User: How can a small helical binder grip a surface where exposed hydrophobic side chains lie among lysines and glutamates? The site spans mainly strands and loops of large ribosomal subunit protein uL24.

Target: MHVKKGDKVQVITGKDKGKQGVILVAFPKENRVIVEGVNIVKKHSKPSQLNPQGGIITKEAPIHVSNVMPLDPKTGEPTRVGYKVEDGKKVRIAKKSGELLDK

Starting binder: QSRRERDARIKKAAYALAEQRVRAVAGDPRARSATAVMFWIIDELMESGYQPRSPEEIIEKYGELFKGGDDDDPEFRRRLAAILFEILEEFRAL

Backbone model:
């Protein structure tokens, strides 16, 4: 996957197109991610013995990684991912600016 | 009430408890990430019927989901697994 947990991304397609958020969870085997504020589902929880308050639960559902692009840290715009070797390790870069995506 | 409706109600209560208890031990952004992972694991357990016997089984099967970025913390992962295990045990007691 070209993205990982902690990346700032923009949704580039679908109902949430244009939204930006941080990747909260990555599922590499499924090529899916959970992005903060994206693909929101609200669940109503009735009061119960273990949750006497009840209420509305808001959760983000997974989306496929093809729906997102990481943000270039220099420009703030969605960018394709390139790679560079630094100190013997392969690191991700923003393709247009060459800025590091890995810290 | 049907089994599907009961399971949905249990799952929603488990979500609420997981979020509450994670936020008691962590602030954002850790809490947001951990809560999202907890919700996903609860979904998987309810669908599969798998019943972990210990927090260690939770870590063995799901621990990789809590890793990421530069905040890899084995103690925090153990705490989260313990939280989830307690929630599962509480629902079994009903």
């Amino acid at each position: 996957m070209h993205v990982k947990k902690g990346d700032k991304v923009q949704v580039i397609t679908g109902k949430d197109k244009g939204k930006q958020g941080v990747i909260l969870v990555a599922f590499p085997k499924e090529n899916r991610v959970i992005v903060e504020g994206v693909n929101i589902v609200k669940k109503h929880s009735k009061p119960s013995q273990l949750n006497p308050q009840g209420g509305i639960i808001t959760k983000e559902a997974p989306i496929h990684v093809s729906n997102v692009m990481p943000l270039d840290p220099k420009t703030g715009e969605p960018t394709r991912v390139g790679y560079k070797v630094e100190d013997g390790k392969k690191v991700r870069i923003a393709k247009k600016s060459g800025e590091l995506l890995d810290k | 009430q049907s089994r599907r409706e009961r399971d949905a109600r249990i799952k929603k209560a488990a979500y609420a408890l997981a979020e509450q208890r994670v936020r008691a031990v962590a602030g954002d952004p850790r809490a947001r990430s951990a809560t999202a992972v907890m919700f996903w694991i609860i979904d998987e357990l309810m669908e599969s019927g798998y019943q972990p016997r210990s927090p260690e089984e939770i870590i063995e099967k799901y621990g990789e989901l809590f890793k990421g970025g530069d905040d890899d913390d084995p103690e925090f992962r153990r705490r989260l697994a313990a939280i989830l295990f307690e929630i599962l045990e509480e629902f079994r007691a009903l």

Model: It has to cover the greasy patches while leaving nearby charges paired or in water. Every structure and effect described here comes from comparing computed models, and none is measured.

User: Is Tyr15Gln + Leu94His bad news for binding?

Model: Yes, it is predicted to be very bad news. In the starting design, our baseline, Tyr15 in helix 1 lies against target Ile57 and Lys59, hydrogen bonding to the lysine, while terminal Leu94 touches target Leu50. The candidate has no reliable placement, perhaps because both substitutions remove hydrophobic surface.

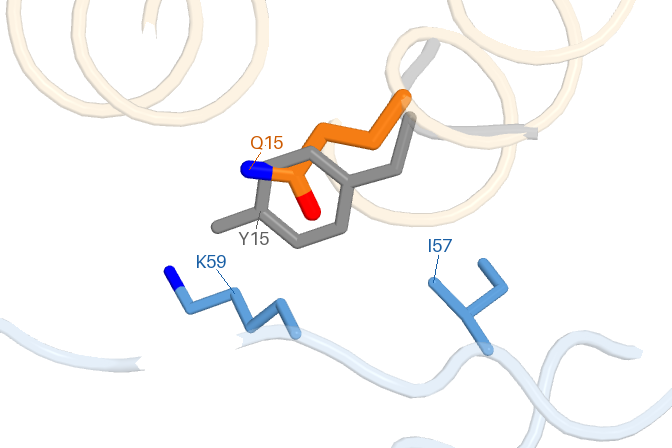
Tyr15Gln overlaid on the baseline pose, with the old side chain gray, the new one orange, and target Ile57 and Lys59 blue. Throughout, dashed lines are the polar contacts of just the one model drawn; some don't hold up in repeat predictions, and the text doesn't count them.

User: Would you expect Trp40Leu + Gly68Gln to help engagement?

Model: No, it is expected to hinder engagement. Leu40 in helix 2 keeps tryptophan's contact with target Phe27 and adds Ile34. In the loop, Gln68 reaches target Val25 and makes a backbone hydrogen bond to Lys5. However, binder Ser33 and Lys67 lose their bonds to that lysine, which may outweigh the gains.

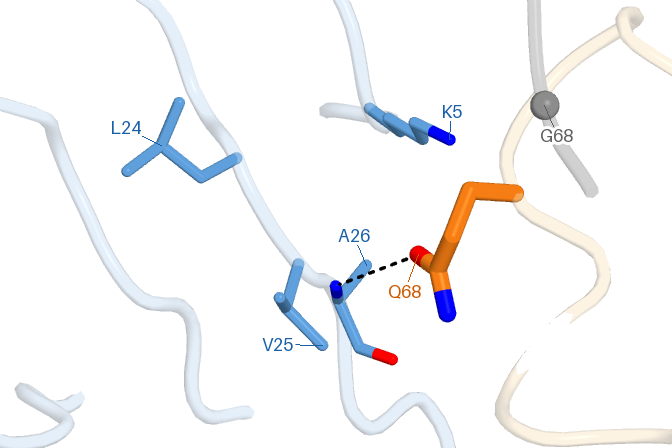
Gly68Gln beside target Lys5, Leu24, Val25 and Ala26.

User: How does Ser33Ala + Leu65Met affect recognition?

Model: Predicted recognition suffers. Met65 in helix 3 meets target Phe27 as leucine does. Ala33 in helix 2 still touches target Leu24 but lacks the hydroxyl that bonds to its backbone and to target Lys5, the likelier cost.

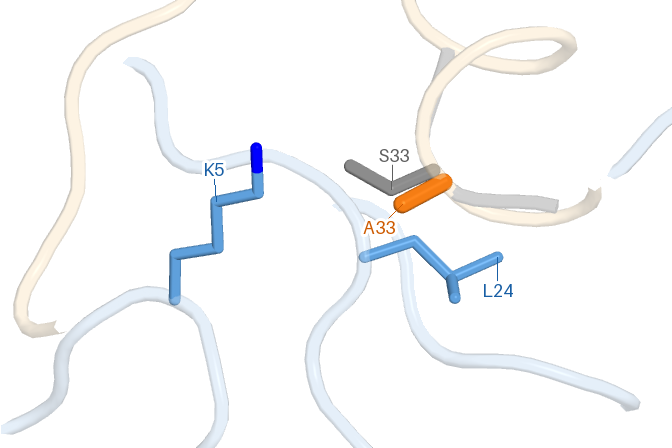
Ser33Ala with target Lys5 and Leu24.

User: Against the baseline, does Tyr15Arg + Ser33Glu improve binding?

Model: No, predicted binding declines sharply, and no dependable complex emerges. Arg15 would put positive charge near target Lys59, and Glu33 cannot donate a hydrogen bond as serine can. Either could be responsible.

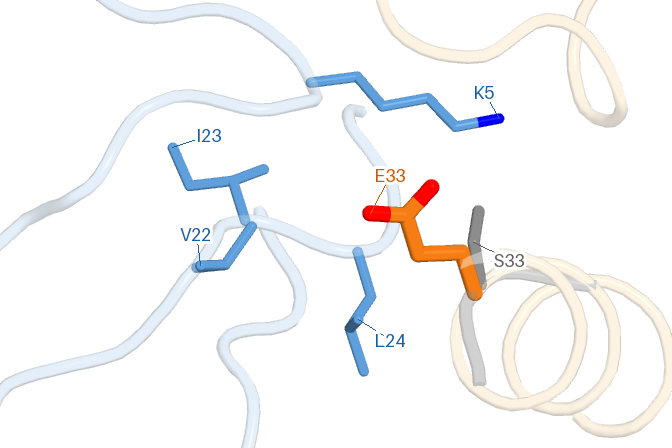
Ser33Glu overlaid on the baseline pose near target Lys5 and Leu24.

User: Is Phe39Glu + Phe91Met bad news?

Model: Yes, the prediction is far worse, and the pose is uncertain. Phe39 in helix 2 normally covers target Ile57 and Lys59, and Phe91 in helix 4 meets target Leu50. Glutamate might pair with the lysine's charge, but probably cannot replace a ring resting on hydrocarbon.

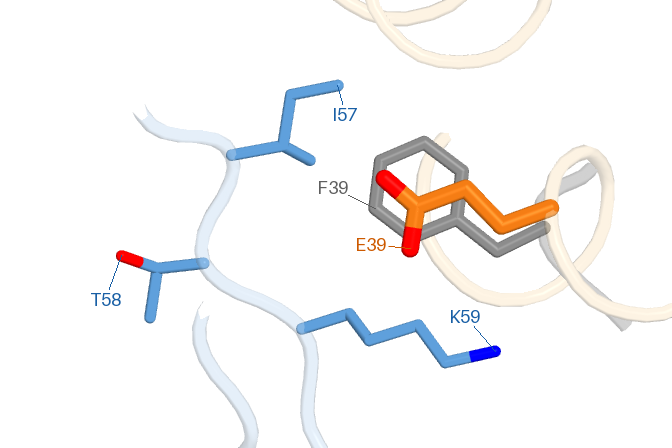
Phe39Glu overlaid on the baseline pose near target Ile57 and Lys59.

User: Should Lys12Glu + Tyr15Lys help the binder engage?

Model: No, it should greatly hinder modelled engagement. Lys12 in helix 1 rests against target Lys43 and Ser45 and bonds to the His44 backbone. The new contacts are unresolved, but swapping the ring at 15 for a positive charge beside target Lys59 plausibly hurts.

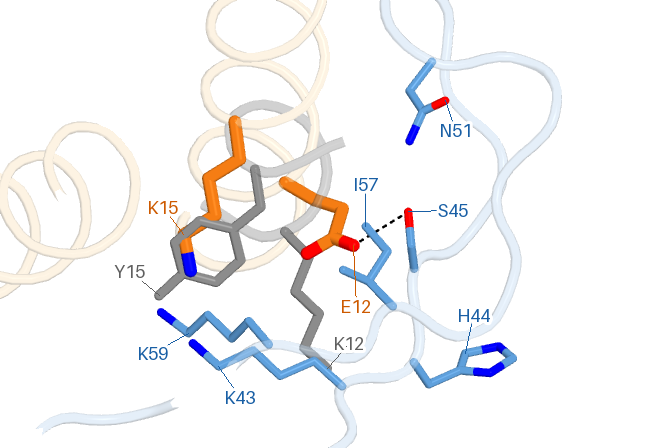
Lys12Glu + Tyr15Lys with target Lys43, His44, Ser45, Ile57 and Lys59.

User: What does Ala13Ser + Phe91Trp do to recognition?

Model: Recognition is predicted to suffer. Position 13 stays peripheral and Trp91 still meets target Leu50, but the binder shifts, possibly to fit the larger ring. Its Lys12 leaves target Ser45, Tyr15 stops resting on target Lys59, and Arg32 loses its salt bridge to target Glu60.

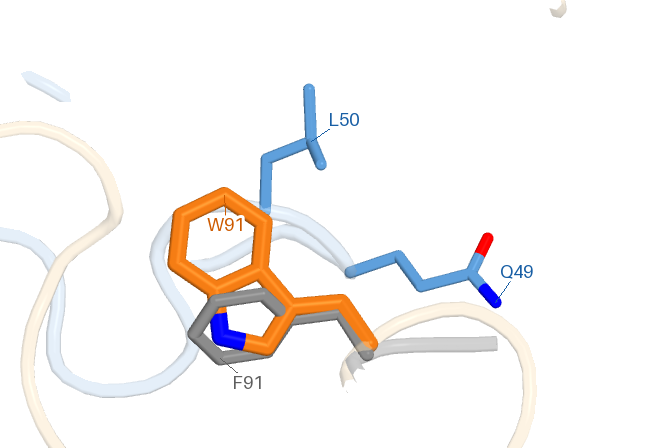
Phe91Trp near target Gln49 and Leu50, with the old binder overlaid on the new pose.

User: Does Leu17Ser + Phe39Leu bind better than the baseline?

Model: No, computed binding falls steeply, with no trustworthy pose. Leu17 in helix 1 normally contacts target Leu50, which small, polar serine would cover poorly. Leu39 stays hydrophobic but may not span target Ile57 and Lys59 as the ring does.

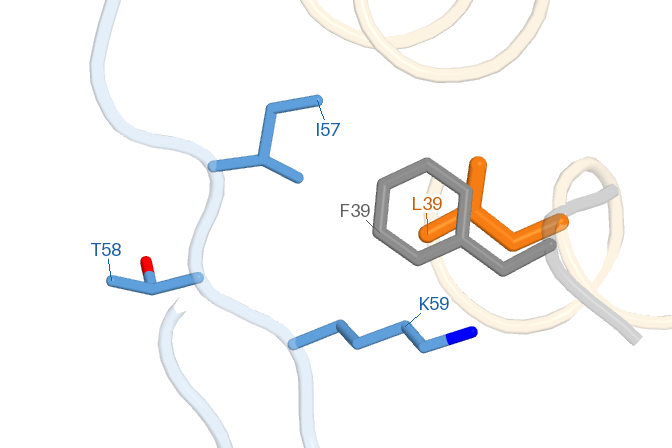
Phe39Leu beside target Ile57, Thr58 and Lys59.

User: Is Leu17Ala + Phe39Glu bad for binding?

Model: Yes, it is predicted to be very bad. The candidate cannot be placed reliably, perhaps because it thins the hydrophobic cover over both target Leu50 and Ile57.

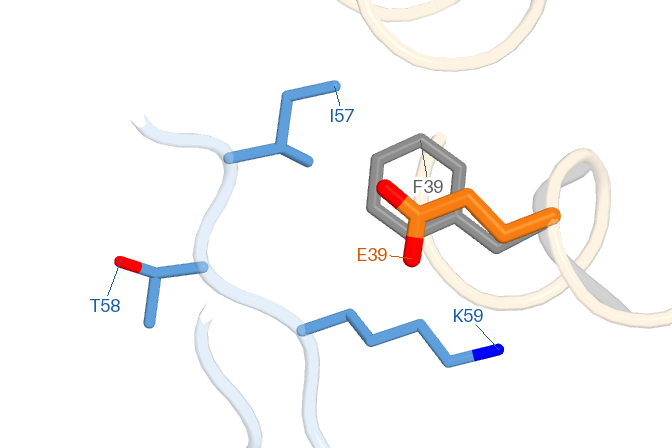
Phe39Glu superimposed on the baseline pose by target Ile57, Thr58 and Lys59.

User: Would Tyr15Thr + Arg32Trp help engagement?

Model: No, it is expected to hinder it severely, leaving no clear pose. Arg32 in helix 2 forms salt bridges with target Glu36 and Glu60, which neutral tryptophan cannot do, and threonine lacks tyrosine's reach.

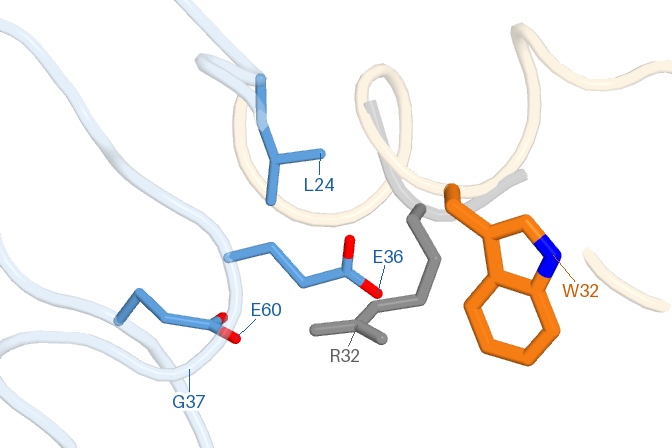
Arg32Trp overlaid on the baseline pose near target Leu24, Glu36 and Glu60.

User: How does recognition respond to Ala13Thr + Arg32Ala?

Model: It suffers greatly in the prediction, and the arrangement is uncertain. Ala32 removes the charge facing the target glutamates, a plausible cause, though Thr13 also adds bulk where alanine only grazes target Ser45, Ser48 and Asn51.

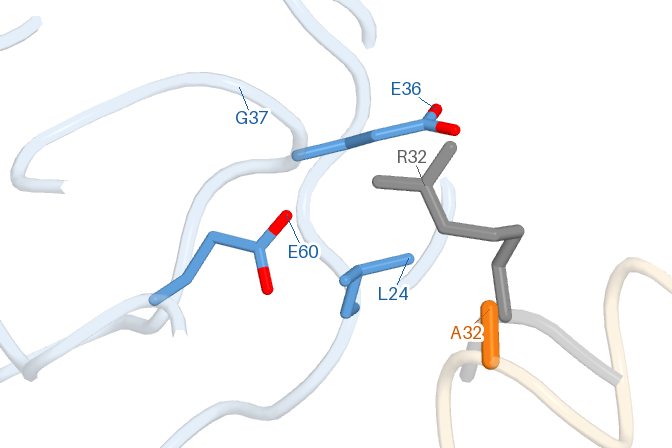
Arg32Ala with target Leu24, Glu36 and Glu60.

User: Compared with the baseline, does Ala14Gly + Val37Ala improve binding?

Model: Yes, predicted binding improves, and this candidate becomes the baseline. Position 14 makes no lasting contact either way, and Ala37 in helix 2 largely gives up valine's contact with target Val25. Binder Leu65 now reaches that residue, and Gln20 hydrogen bonds to target Asn51. Smaller side chains may let their neighbours settle, though neither substitution can be credited alone.

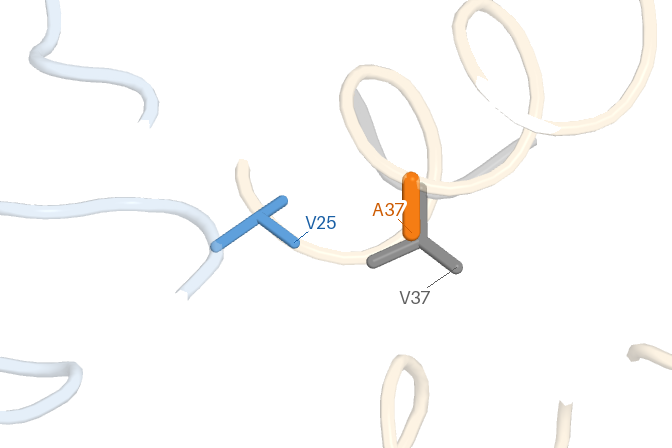
Val37Ala beside target Val25.

User: Is Phe91Met + Leu94Gln bad news for binding?

Model: No, it is predicted to be good news, and both substitutions join the baseline. Met91 only brushes target Leu50, where phenylalanine packs, while Gln94 keeps leucine's contact with it. These contacts do not explain the gain.

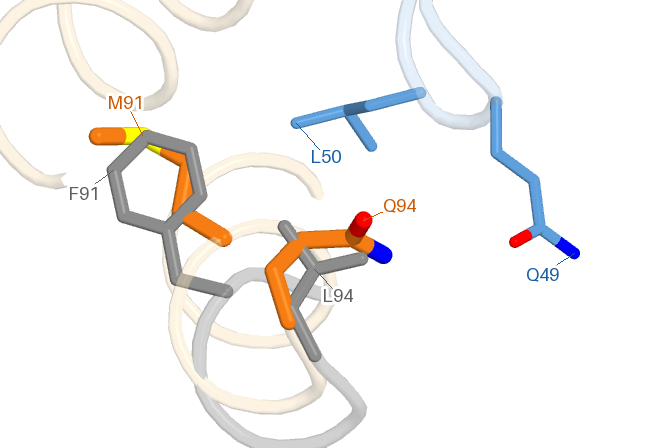
Phe91Met + Leu94Gln with target Gln49 and Leu50.

User: Would you expect Ile10Glu + Gly68Tyr to help?

Model: No, modelled engagement is poorer. Glu10 in helix 1 loses a glancing contact with target Leu50, and Tyr68 leans on target Lys5 and Gly6. Although binder Lys12 gains packing against target His44, Ser33 loses its bond to target Lys5, suggesting that bulk at 68 disturbs that lysine.

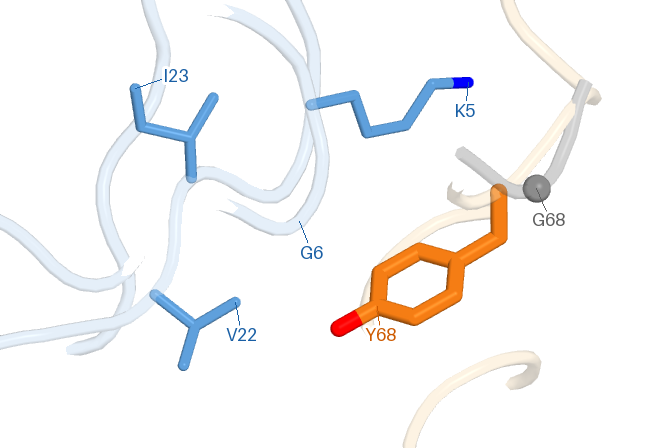
Gly68Tyr near target Lys5 and Gly6.

User: What is the effect of Ala8Glu + Lys12Val on recognition?

Model: Predicted recognition improves, and both are carried forward. Glu8 in helix 1 forms a salt bridge with target Lys43, where alanine has no stable contact. Val12 gives up the bond to target His44 but still rests on Lys43 and Ser45. The pair probably suits the target lysine's charge better. Binder Ala16 also regains target Ile57, and Arg32 its bridge to target Glu60.

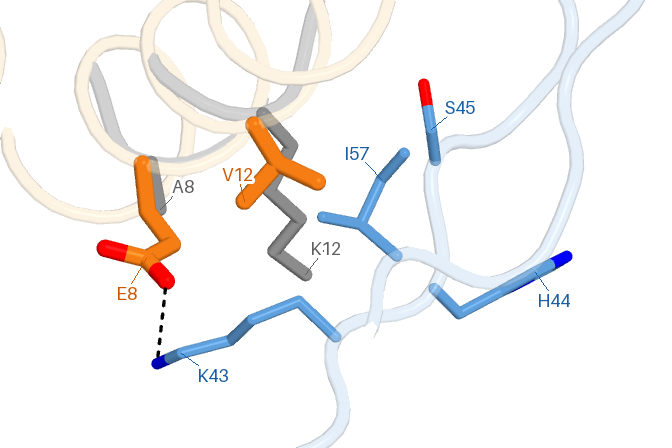
Ala8Glu + Lys12Val with target Lys43, His44, Ser45 and Ile57.

User: Does Ser33Val + Glu90His improve on that baseline?

Model: No, predicted binding declines. His90 in helix 4 sits more fully against target Leu50 than glutamate does, but Val33 trades the hydrogen bonds to target Lys5 and Leu24 for nonpolar contact with that leucine. The missing hydroxyl may matter more.

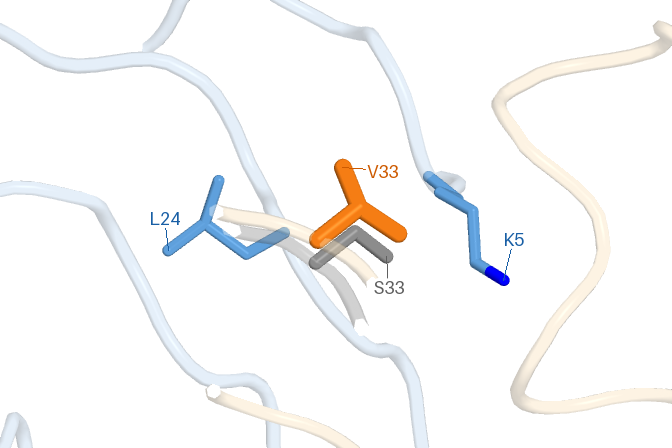
Ser33Val beside target Lys5 and Leu24.

User: Is Leu17Phe + Met91Ile bad news?

Model: Yes, the prediction is worse. Phe17 keeps the contact with target Leu50 and binder Glu90 gains one, but Ile91 and Gln94 fall away from it. The larger ring may rearrange this small cluster unfavorably.

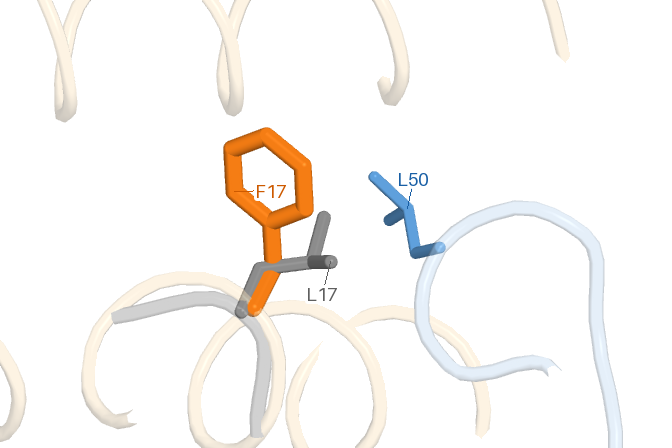
Leu17Phe with target Leu50.

User: Should Tyr15Ile + Leu65Gly help engagement?

Model: No, it is expected to hinder it greatly. Ile15 still touches target Ile57 and Lys59, while Gly65 barely reaches target Phe27. Binder Glu19 takes over from Asp43 in pairing with target Lys59, and Phe39 loses target Ile57. The new contacts apparently cannot make up for the lost packing.

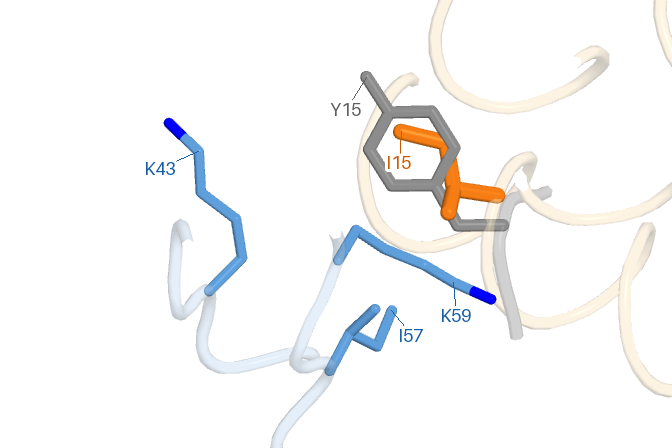
Tyr15Ile near target Lys43, Ile57 and Lys59.

User: Which design comes out best overall?

Model: The one carrying Ala8Glu + Lys12Val + Ala14Gly + Val37Ala + Phe91Met + Leu94Gln. Its predicted binding is far better than the start's, and its interface is modelled with confidence.

Sequence: QSRRERDERIKVAGYALAEQRVRAVAGDPRARSATAAMFWIIDELMESGYQPRSPEEIIEKYGELFKGGDDDDPEFRRRLAAILFEILEEMRAQ

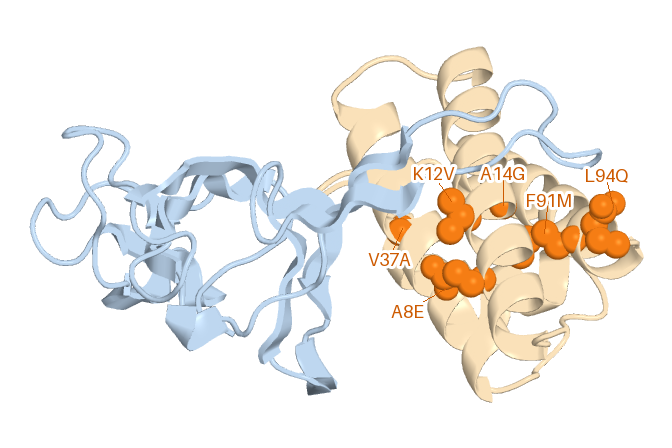
The whole final complex, with the target pale blue, the binder pale orange and side chains that differ from the start as orange spheres.

User: What does this target want from a binder?

Model: The predictions favor aromatic Tyr15 and Phe39 over target Ile57 and Lys59, with Asp43 pairing that lysine's charge. They favor hydrophobic Leu17 against target Leu50, and Trp40 and Leu65 against target Phe27. Around these patches they favor matched polar groups: positive Arg32 at target Glu36 and Glu60, the small hydroxyl of Ser33 at target Lys5 and the Leu24 backbone, and negative Glu8 with neutral Val12 at target Lys43.

Small residues at binder positions 14 and 37 do well together, as do flexible Met91 and Gln94. The predictions disfavor removing the ring at 15 or 39, the charge at 32 or the hydroxyl at 33, and adding bulk at Gly68. Because the substitutions come in pairs, each single-position preference remains an inference.